# Replacements in a Nanobody Against Ah24, Worked One Variant at a Time

The target is Ah24, a protein from Caryophyllales; the sequence shown may be one domain of it. The binder is a nanobody of 120 residues.

Target sequence: MAEIEAQVYSVEDKNADHDKIKSDSKAKASNTVDLRTSCTNLTAKLVRRLEKEHFWAGRAVTVLSAIAPGTYGVPTQRGELPAGVKWGVAYADGPDSTARKWVVAFDTAAQKAYAEAGPTGPIDWNVVEVKLGFSGSKTEVEDPILGGKCTDEIDGLNAWATFR

Starting binder sequence: QVQLQESGGGLVQAGGSLRLSCAASGSDSIFEFMGWYRQAPGKQRELVAHSTLGGDTDYADSVKGRFTISRDNAKNTVYLQMNSLKPEDTAVYYCNALLEPRRGEFVRYWGQGTQVTVSS

The two are predicted to dock like this:
Amino acid sequence: MAEIEAQVYSVEDKNADHDKIKSDSKAKASNTVDLRTSCTNLTAKLVRRLEKEHFWAGRAVTVLSAIAPGTYGVPTQRGELPAGVKWGVAYADGPDSTARKWVVAFDTAAQKAYAEAGPTGPIDWNVVEVKLGFSGSKTEVEDPILGGKCTDEIDGLNAWATFR
Amino acid sequence: QVQLQESGGGLVQAGGSLRLSCAASGSDSIFEFMGWYRQAPGKQRELVAHSTLGGDTDYADSVKGRFTISRDNAKNTVYLQMNSLKPEDTAVYYCNALLEPRRGEFVRYWGQGTQVTVSS
Repeated sequence: MAEIEAQVYSVEDKNADHDKIKSDSKAKASNTVDLRTSCTNLTAKLVRRLEKEHFWAGRAVTVLSAIAPGTYGVPTQRGELPAGVKWGVAYADGPDSTARKWVVAFDTAAQKAYAEAGPTGPIDWNVVEVKLGFSGSKTEVEDPILGGKCTDEIDGLNAWATFR
Repeated sequence: QVQLQESGGGLVQAGGSLRLSCAASGSDSIFEFMGWYRQAPGKQRELVAHSTLGGDTDYADSVKGRFTISRDNAKNTVYLQMNSLKPEDTAVYYCNALLEPRRGEFVRYWGQGTQVTVSS
């Protein structure tokens, strides 16, 4: 199945609606929700999606495969009430074991945002789900090994993730 | 109101050195990016070097090994040490800084530029 790629923009572009999904009132059920997740790369390296997004609830509408330094994109997810959207994604700044990795996850129903930063490696999404369950609506973390930093946040049907 | 003040430009012989400084005023926040661009007559403005809040640095290929960027976050100041200067380094050098004043909202600031002229 072909993925619809979200567009990327320079961070100084102040139009937060660039990738807003146009609703078709005939196509959208009243119990559906769309989460807009703004992912911003403030590192000096290209970051690439490490693997397919993980969903506990909902699905991807658009995906964001790569984010150039100083740019952002707004991949969008769709879910159905009451569960809404619960999902995670990871980005890395290179293909090998010395690369930095950022993992973010969000839960619209519980209004939770989880982040971690560290070296590349396998992701146990069951562990991520548990940690997301203990998170608040905002997480800020720093990896003491490679120095990667991540801040993420959820507010309603908008989410933000910033890689540093 | 944020302002960037450059200093350190001038005329120098090939093989010489200059150090550029750029002090930011009007914000207590630490900038996400601080760095230097340059523009020679008739050419596009190009990135020379930048330093991120996270400690990453990046350089144009043409200056690697000769130029060094550093920053002092306490002073909101970025420096460019330019060694082994060549006539092709002649340009107006612009300080640049990126700030996130609110979540997801970014503003980029530019200095007025300082002339660097490298004579042969």

Every structure and every binding outcome below is computed by a model, not measured at the bench.

## E32L, F33W and F106D

Problem: Three binder residues change in the starting design. In CDR1, Glu32 becomes Leu and Phe33 becomes Trp; in CDR3, Phe106 becomes Asp. Does this variant beat the incumbent?

Solution: It underperforms in silico by a wide margin, and the starting design stays the incumbent. There, Glu32 packs against target Leu42 and forms a salt bridge with target Arg164, Phe33 rests on Leu42 and Gly70, and Phe106 covers Val11, Thr40 and Leu42. The model finds no trustworthy pose for the variant, so its new contacts cannot be read. A likely contributor is charge: Leu cannot pair with Arg164. The three effects remain unseparated.

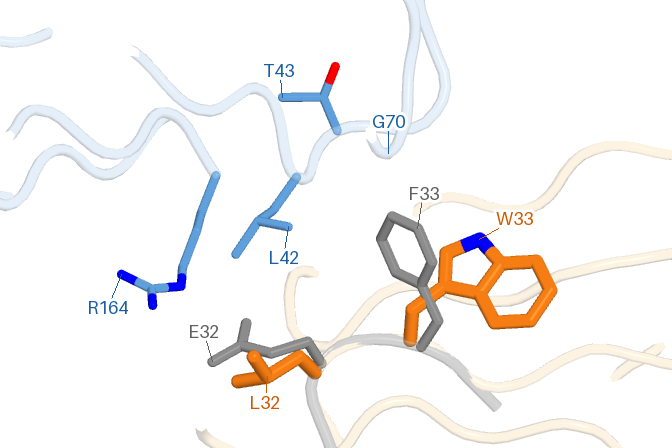
The variant is laid onto the earlier design's pose, showing E32L and F33W near target Leu42, Thr43, Gly70 and Arg164, with old side chains gray, new ones orange and target residues blue. These views use one predicted model apiece and draw its polar contacts as dashes; some don't hold up in repeat predictions, and the text doesn't count them.

## D58W, F106I and R108K

Problem: Asp58 in CDR2 becomes the large aromatic Trp. In CDR3, Phe106 becomes the smaller Ile, and Arg108 becomes Lys, which keeps the positive charge. What happens to predicted binding?

Solution: The variant is predicted to improve binding and becomes the incumbent. Trp58 packs on target Ala44, which Asp58 hardly reached. Ile106 gives up Val11 and Leu42 but keeps Thr40 and adds Thr71. Lys108 loses the salt bridge that Arg108 made with target Glu12. The binder also shifts, and Glu100 gains a hydrogen bond to Thr162. The added nonpolar contact at Ala44 may help, but no single replacement can claim the gain.

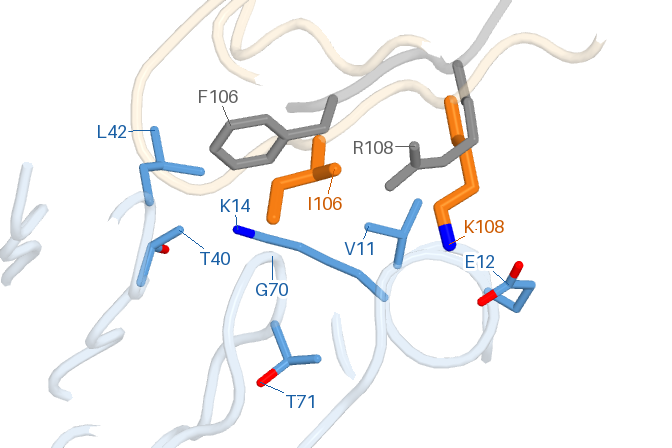
F106I and R108K are shown with target residues Val11, Glu12, Lys14, Thr40, Leu42, Gly70 and Thr71.

## F33M and R103L

Problem: Phe33 in CDR1 becomes Met, flexible and nonpolar. Arg103 in CDR3 becomes Leu, which removes a positive charge. Is the exchange worthwhile?

Solution: This pair outperforms the incumbent in silico and is carried forward. Arg103 had salt bridges to target Glu153 and Asp155. Leu103 has none, yet it packs on Thr151, Asp152, Glu153 and Trp160. Met33 keeps Leu42, Pro69 and Gly70, losing only Thr43. Elsewhere, binder His50 gains a hydrogen bond to the backbone of Ala44. Perhaps nonpolar contact beside Trp160 makes up for the lost charge pairs, though the two replacements are not tested apart.

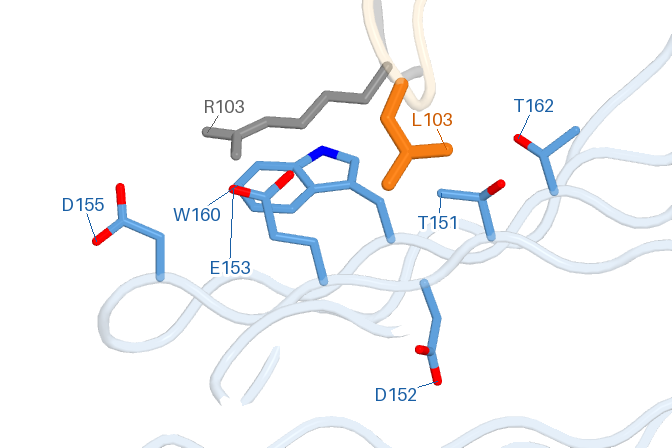
R103L is shown with target residues Thr151, Asp152, Glu153, Asp155, Trp160 and Thr162.

## E32N and E100N

Problem: Two acids, Glu32 in CDR1 and Glu100 in CDR3, both become Asn, which is polar but uncharged. Can the interface do without the charges?

Solution: The variant is predicted to be severely damaging, so the incumbent stands. Both glutamates form salt bridges with target Arg164, and neither Asn does. Each Asn still packs on Leu42, but the Glu100 contacts with Thr162 disappear, the pose moves, and Leu103 loses Thr151 and Asp152. The most natural inference is that Arg164 needs a negative partner. Which glutamate matters more is left open.

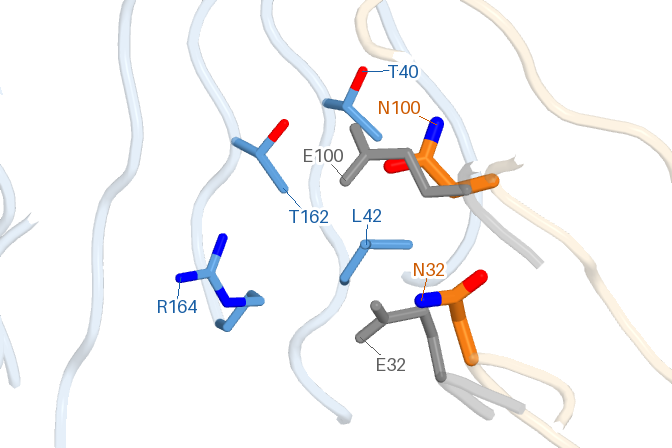
E32N and E100N are shown with target residues Thr40, Leu42, Thr162 and Arg164.

## E32D, G104F and K108Y

Problem: Glu32 becomes Asp, an acid with a shorter side chain. In CDR3, Gly104 becomes the bulky Phe and Lys108 becomes Tyr. Does the retained acid keep the variant competitive?

Solution: It does not: the combination is expected to reduce affinity greatly, and the incumbent is kept. No reliable pose emerges. In the incumbent, Gly104 sits close to target Ser38, Thr40, Trp160 and Thr162, while Lys108 pairs with Glu3 and hydrogen-bonds to the backbone of Gly70. A large ring at 104 may simply lack room, but the other two replacements could share the blame.

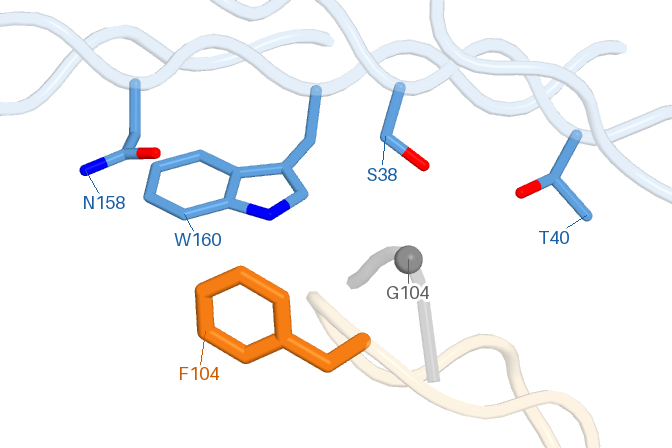
The variant is laid onto the earlier design's pose, showing G104F near target Ser38, Thr40, Asn158 and Trp160.

## W58N

Problem: A single replacement in CDR2 turns Trp58 into Asn, small and polar. How does it fare?

Solution: The change is computed to be strongly unfavorable and is dropped. This is surprising, because Asn58 still packs on target Ala44 and even gains a hydrogen bond to its backbone. The visible cost is next door: binder His50 loses both its packing on Ala44 and its hydrogen bond to that backbone. One contact seems to displace another, but this hardly explains so large a drop.

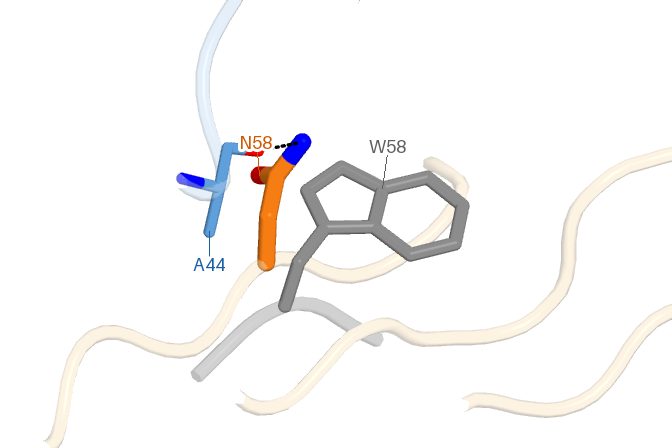
W58N is shown with target residue Ala44.

## K108R

Problem: Lys108 in CDR3 becomes Arg, the residue found there in the starting design. Both are positively charged. Does the choice matter?

Solution: It does. Arg108 is predicted to be advantageous, and the variant becomes the incumbent. The contacts alone would not suggest this: Lys108 packs on target Glu3 and forms a salt bridge with it, and Arg108 does neither. What survives is the side chain's hydrogen bond to the backbone of Gly70. The contacts leave the improvement unexplained.

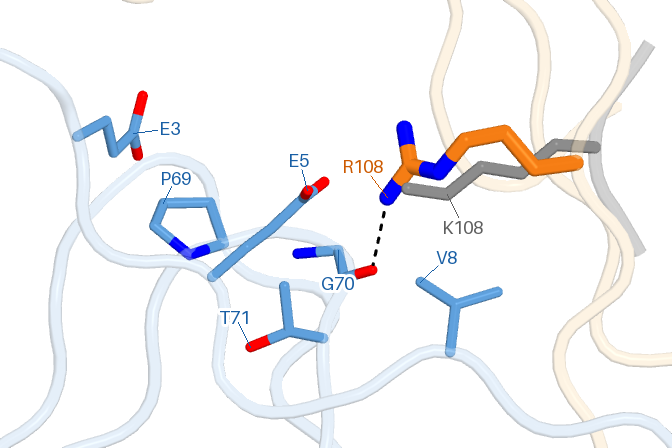
K108R is shown with target residues Glu3, Glu5, Val8, Pro69, Gly70 and Thr71.

## D56N and R108L

Problem: Asp56 in CDR2 becomes Asn, losing its charge, while Arg108 in CDR3 becomes the nonpolar Leu. Can the incumbent absorb both?

Solution: The pair is predicted to impair binding heavily, and the incumbent holds. Asp56 forms a salt bridge with target Arg100, and Arg108 hydrogen-bonds to the backbone of Gly70. Neither new side chain can reproduce the lost interaction, which plausibly explains why the model settles on no clear pose. The share owed to each position is unknown.

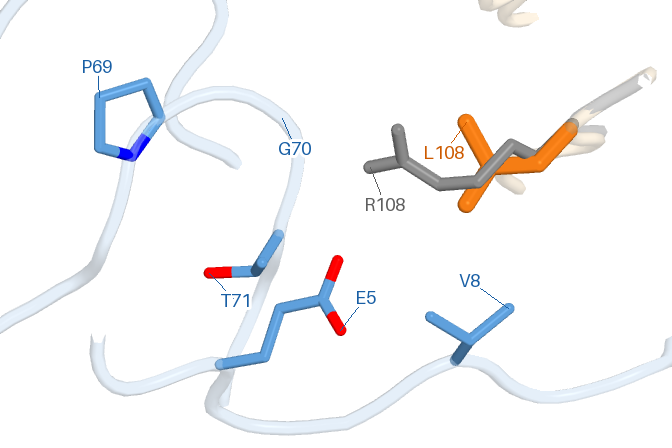
The variant is laid onto the earlier design's pose, showing R108L near target Glu5, Val8, Pro69, Gly70 and Thr71.

## R108V

Problem: Now Arg108 changes alone, to Val, a compact nonpolar residue. What does the isolated replacement reveal?

Solution: By itself it underperforms the incumbent in silico by a wide margin, so Arg108 remains. The modelled pose is too uncertain to interpret. Val has no polar group in its side chain with which to replace the hydrogen bond to the Gly70 backbone, and that is the simplest inferred reason. The result also shows that losing Arg108 can be enough for a large predicted drop.

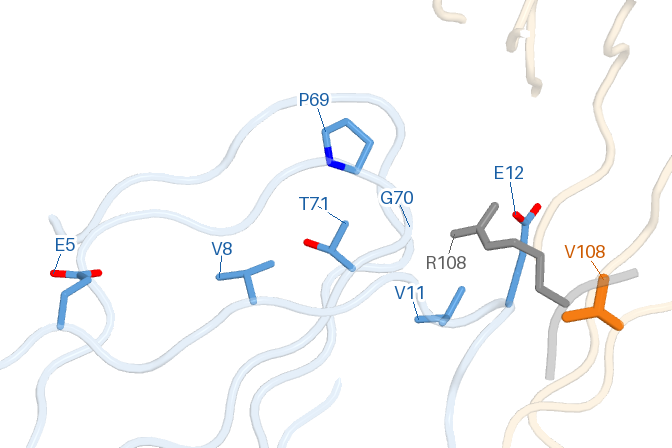
R108V is shown with target residues Glu5, Val8, Val11, Glu12, Pro69, Gly70 and Thr71.

## L103P and I106F

Problem: Two CDR3 residues change: Leu103 becomes the rigid Pro, and Ile106 returns to the starting Phe. Does the larger ring compensate for any loss at 103?

Solution: Apparently not, since the variant is computed to be far less favorable than the incumbent, which stays. Phe106 does regain target Val11 and Leu42 while keeping Thr40. Pro103, however, has no lasting contact, whereas Leu103 packs on Thr151, Asp152, Glu153 and Trp160. The pose shifts, and Glu100 loses its contacts with Leu42 and Thr162. Lost nonpolar contact at 103 probably contributes, though the pair is not separated.

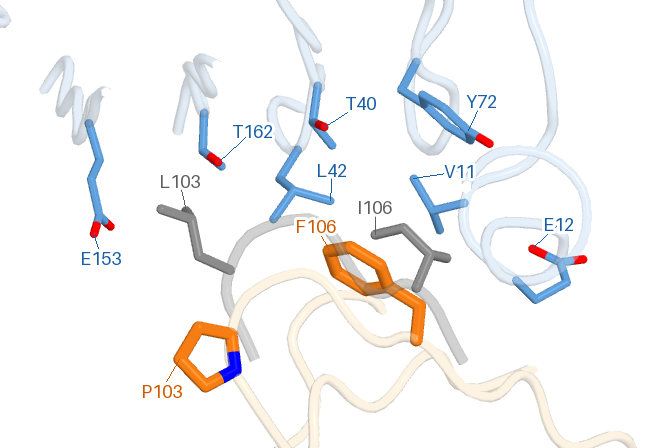
L103P and I106F are shown with target residues Val11, Glu12, Thr40, Leu42, Tyr72, Glu153 and Thr162.

## T52A and R108P

Problem: Thr52 in CDR2 shrinks to Ala, and Arg108 in CDR3 becomes Pro. What is the combined effect?

Solution: Affinity is expected to fall sharply, and neither replacement is kept. Thr52 packs on target Thr43 and Ala44 in the incumbent; Arg108 supplies the hydrogen bond to the Gly70 backbone. With Pro, that side-chain bond is impossible, a likely part of the problem. The variant's pose is unreliable, so the cost of T52A stays hidden.

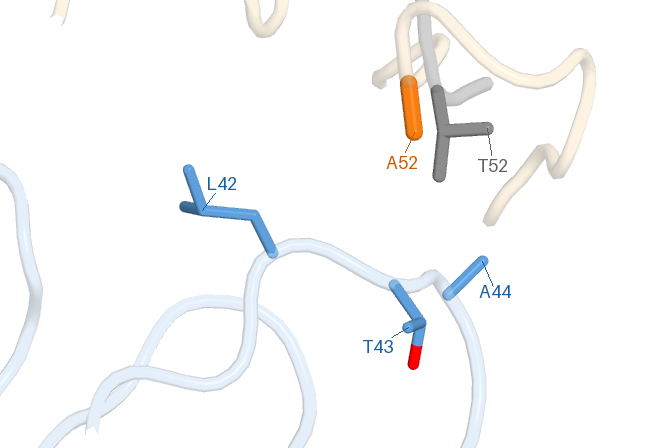
T52A is shown with target residues Leu42, Thr43 and Ala44.

## L53S and W58D

Problem: Both changes fall in CDR2. Leu53 becomes the small, polar Ser, and Trp58 returns to the starting Asp. Is anything gained?

Solution: Yes, the variant is predicted to improve binding and takes over as incumbent. Position 53 has no lasting target contact before or after. Asp58 packs on target Ala44, as Trp58 did, and His50 keeps its contacts there, unlike in W58N. Swapping an exposed nonpolar residue for a polar one may be harmless or useful at 53, but the contacts do not show where the gain arises.

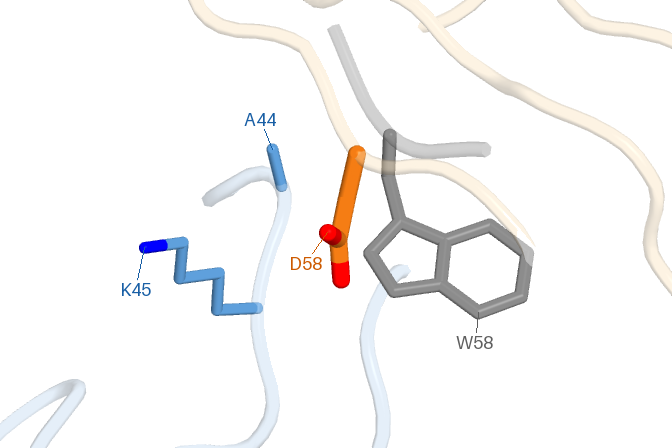
W58D is shown with target residues Ala44 and Lys45.

## M33E and R108K

Problem: Met33 in CDR1 becomes the acid Glu, and Arg108 in CDR3 becomes Lys. Does the incumbent tolerate them?

Solution: The variant is predicted to be highly damaging and is rejected, with no dependable pose to examine. Met33 packs on target Leu42 and Pro69, a nonpolar setting in which a charged Glu is probably a poor match. Lys108 was already the weaker choice when compared directly with Arg, so it may add to the loss.

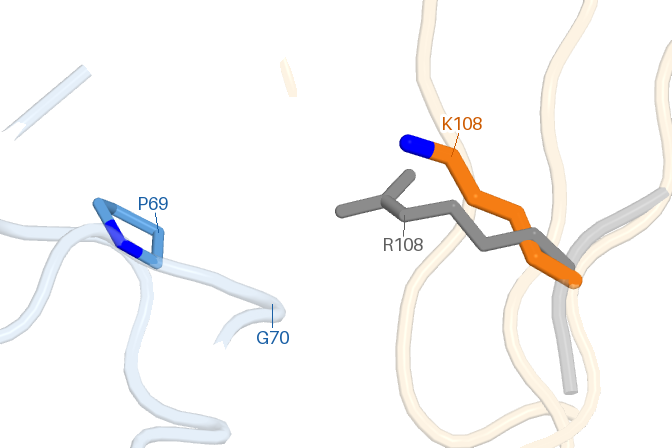
The variant is laid onto the earlier design's pose, showing R108K near target Pro69 and Gly70.

## T57S

Problem: Thr57 in CDR2 becomes Ser, which keeps the hydroxyl but drops a methyl group. Is the difference felt?

Solution: Hardly: the replacement is predicted to be tolerated, with performance essentially unchanged, and the incumbent is retained. Both side chains touch target Ala44 only marginally, so a small change in size has little to disturb.

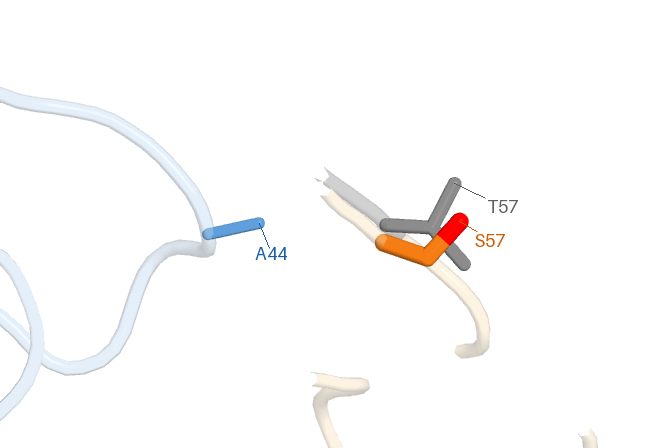
T57S is shown with target residue Ala44.

## T52W and E100W

Problem: Two Trp residues enter at once, replacing Thr52 in CDR2 and Glu100 in CDR3. Can aromatic bulk stand in for what was there?

Solution: The model says no; the variant underperforms badly in silico and is not adopted. Glu100 packs on target Leu42 and Thr162, hydrogen-bonds to Thr162 and pairs with Arg164. Trp carries no negative charge to keep that salt bridge, a probable factor. Trp52 may also be too large beside Thr43 and Ala44, but without a credible pose this cannot be checked.

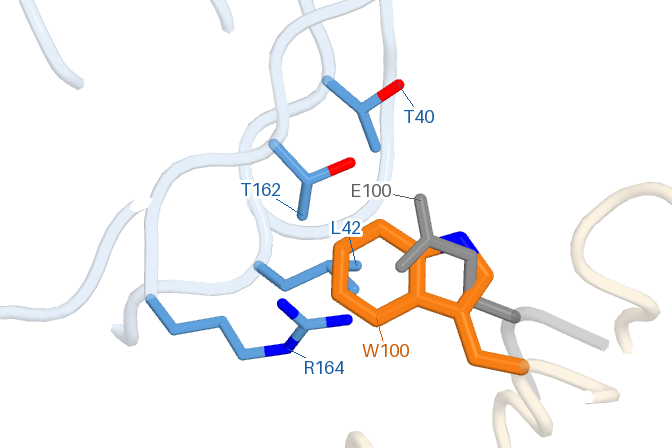
The variant is laid onto the earlier design's pose, showing E100W near target Thr40, Leu42, Thr162 and Arg164.

## L98F and I106F

Problem: Two nonpolar CDR3 residues, Leu98 and Ile106, both become Phe. Does more aromatic surface help?

Solution: It is expected to reduce affinity substantially, so the incumbent keeps its place. Leu98 packs on target Leu42 and Gly70, and Ile106 on Thr40. Two larger rings may not fit together here, but the pose is unclear and the contributions are inseparable.

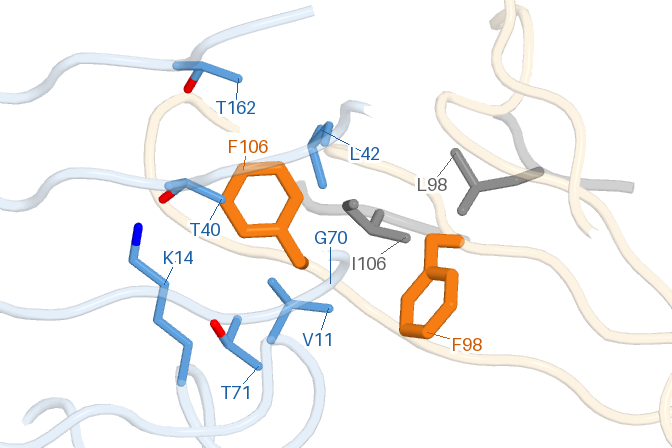
L98F and I106F are shown with target residues Val11, Lys14, Thr40, Leu42, Gly70, Thr71 and Thr162.

## The best design

The L53S and W58D variant is the overall best, with a large predicted improvement over the start. It differs from the starting design by F33M, L53S, R103L and F106I.

Final binder sequence: QVQLQESGGGLVQAGGSLRLSCAASGSDSIFEMMGWYRQAPGKQRELVAHSTSGGDTDYADSVKGRFTISRDNAKNTVYLQMNSLKPEDTAVYYCNALLEPRLGEIVRYWGQGTQVTVSS

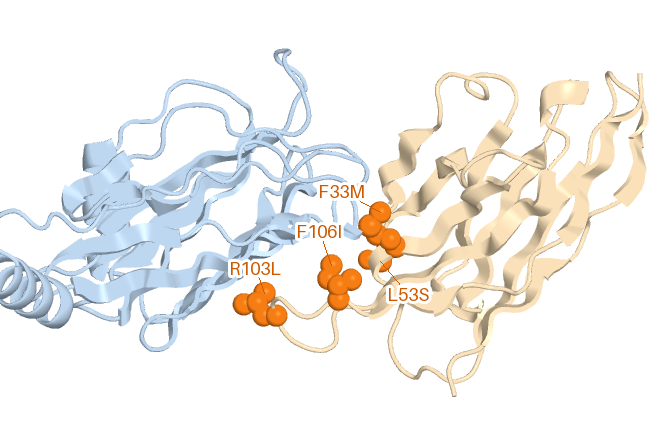
The whole final complex is shown with the target pale blue, the binder pale orange, and the side chains that differ from the start as orange spheres.

## What Ah24 wants from a binder

The predictions favor acids at binder positions 32 and 100, facing target Arg164, and at 56, facing Arg100. Removing these charges always accompanies a large predicted loss, though never in a single-replacement test. Even Asp at 32 appears only in a failing trio.

Position 108 gives the clearest lesson. Arg is best, Lys is weaker, and Val alone is severely damaging; keep a side chain that can hydrogen-bond to the Gly70 backbone.

Nonpolar side chains suit 33, 98, 103 and 106, with Met, Leu, Leu and Ile in the best design. Bigger is not reliably better: Trp at 33 and Phe at 98 or 106 occur in failing combinations. Pro at 103, and charge at 33 or 106, also look risky, with the same caveat.

Around Ala44, keep His50 engaged and Thr52 in place. Position 58 accepts Asp or Trp within favorable combinations, but Asn alone is damaging. Position 57 tolerates Thr or Ser, and Gly104 is best left small until a bulky residue is tested there alone.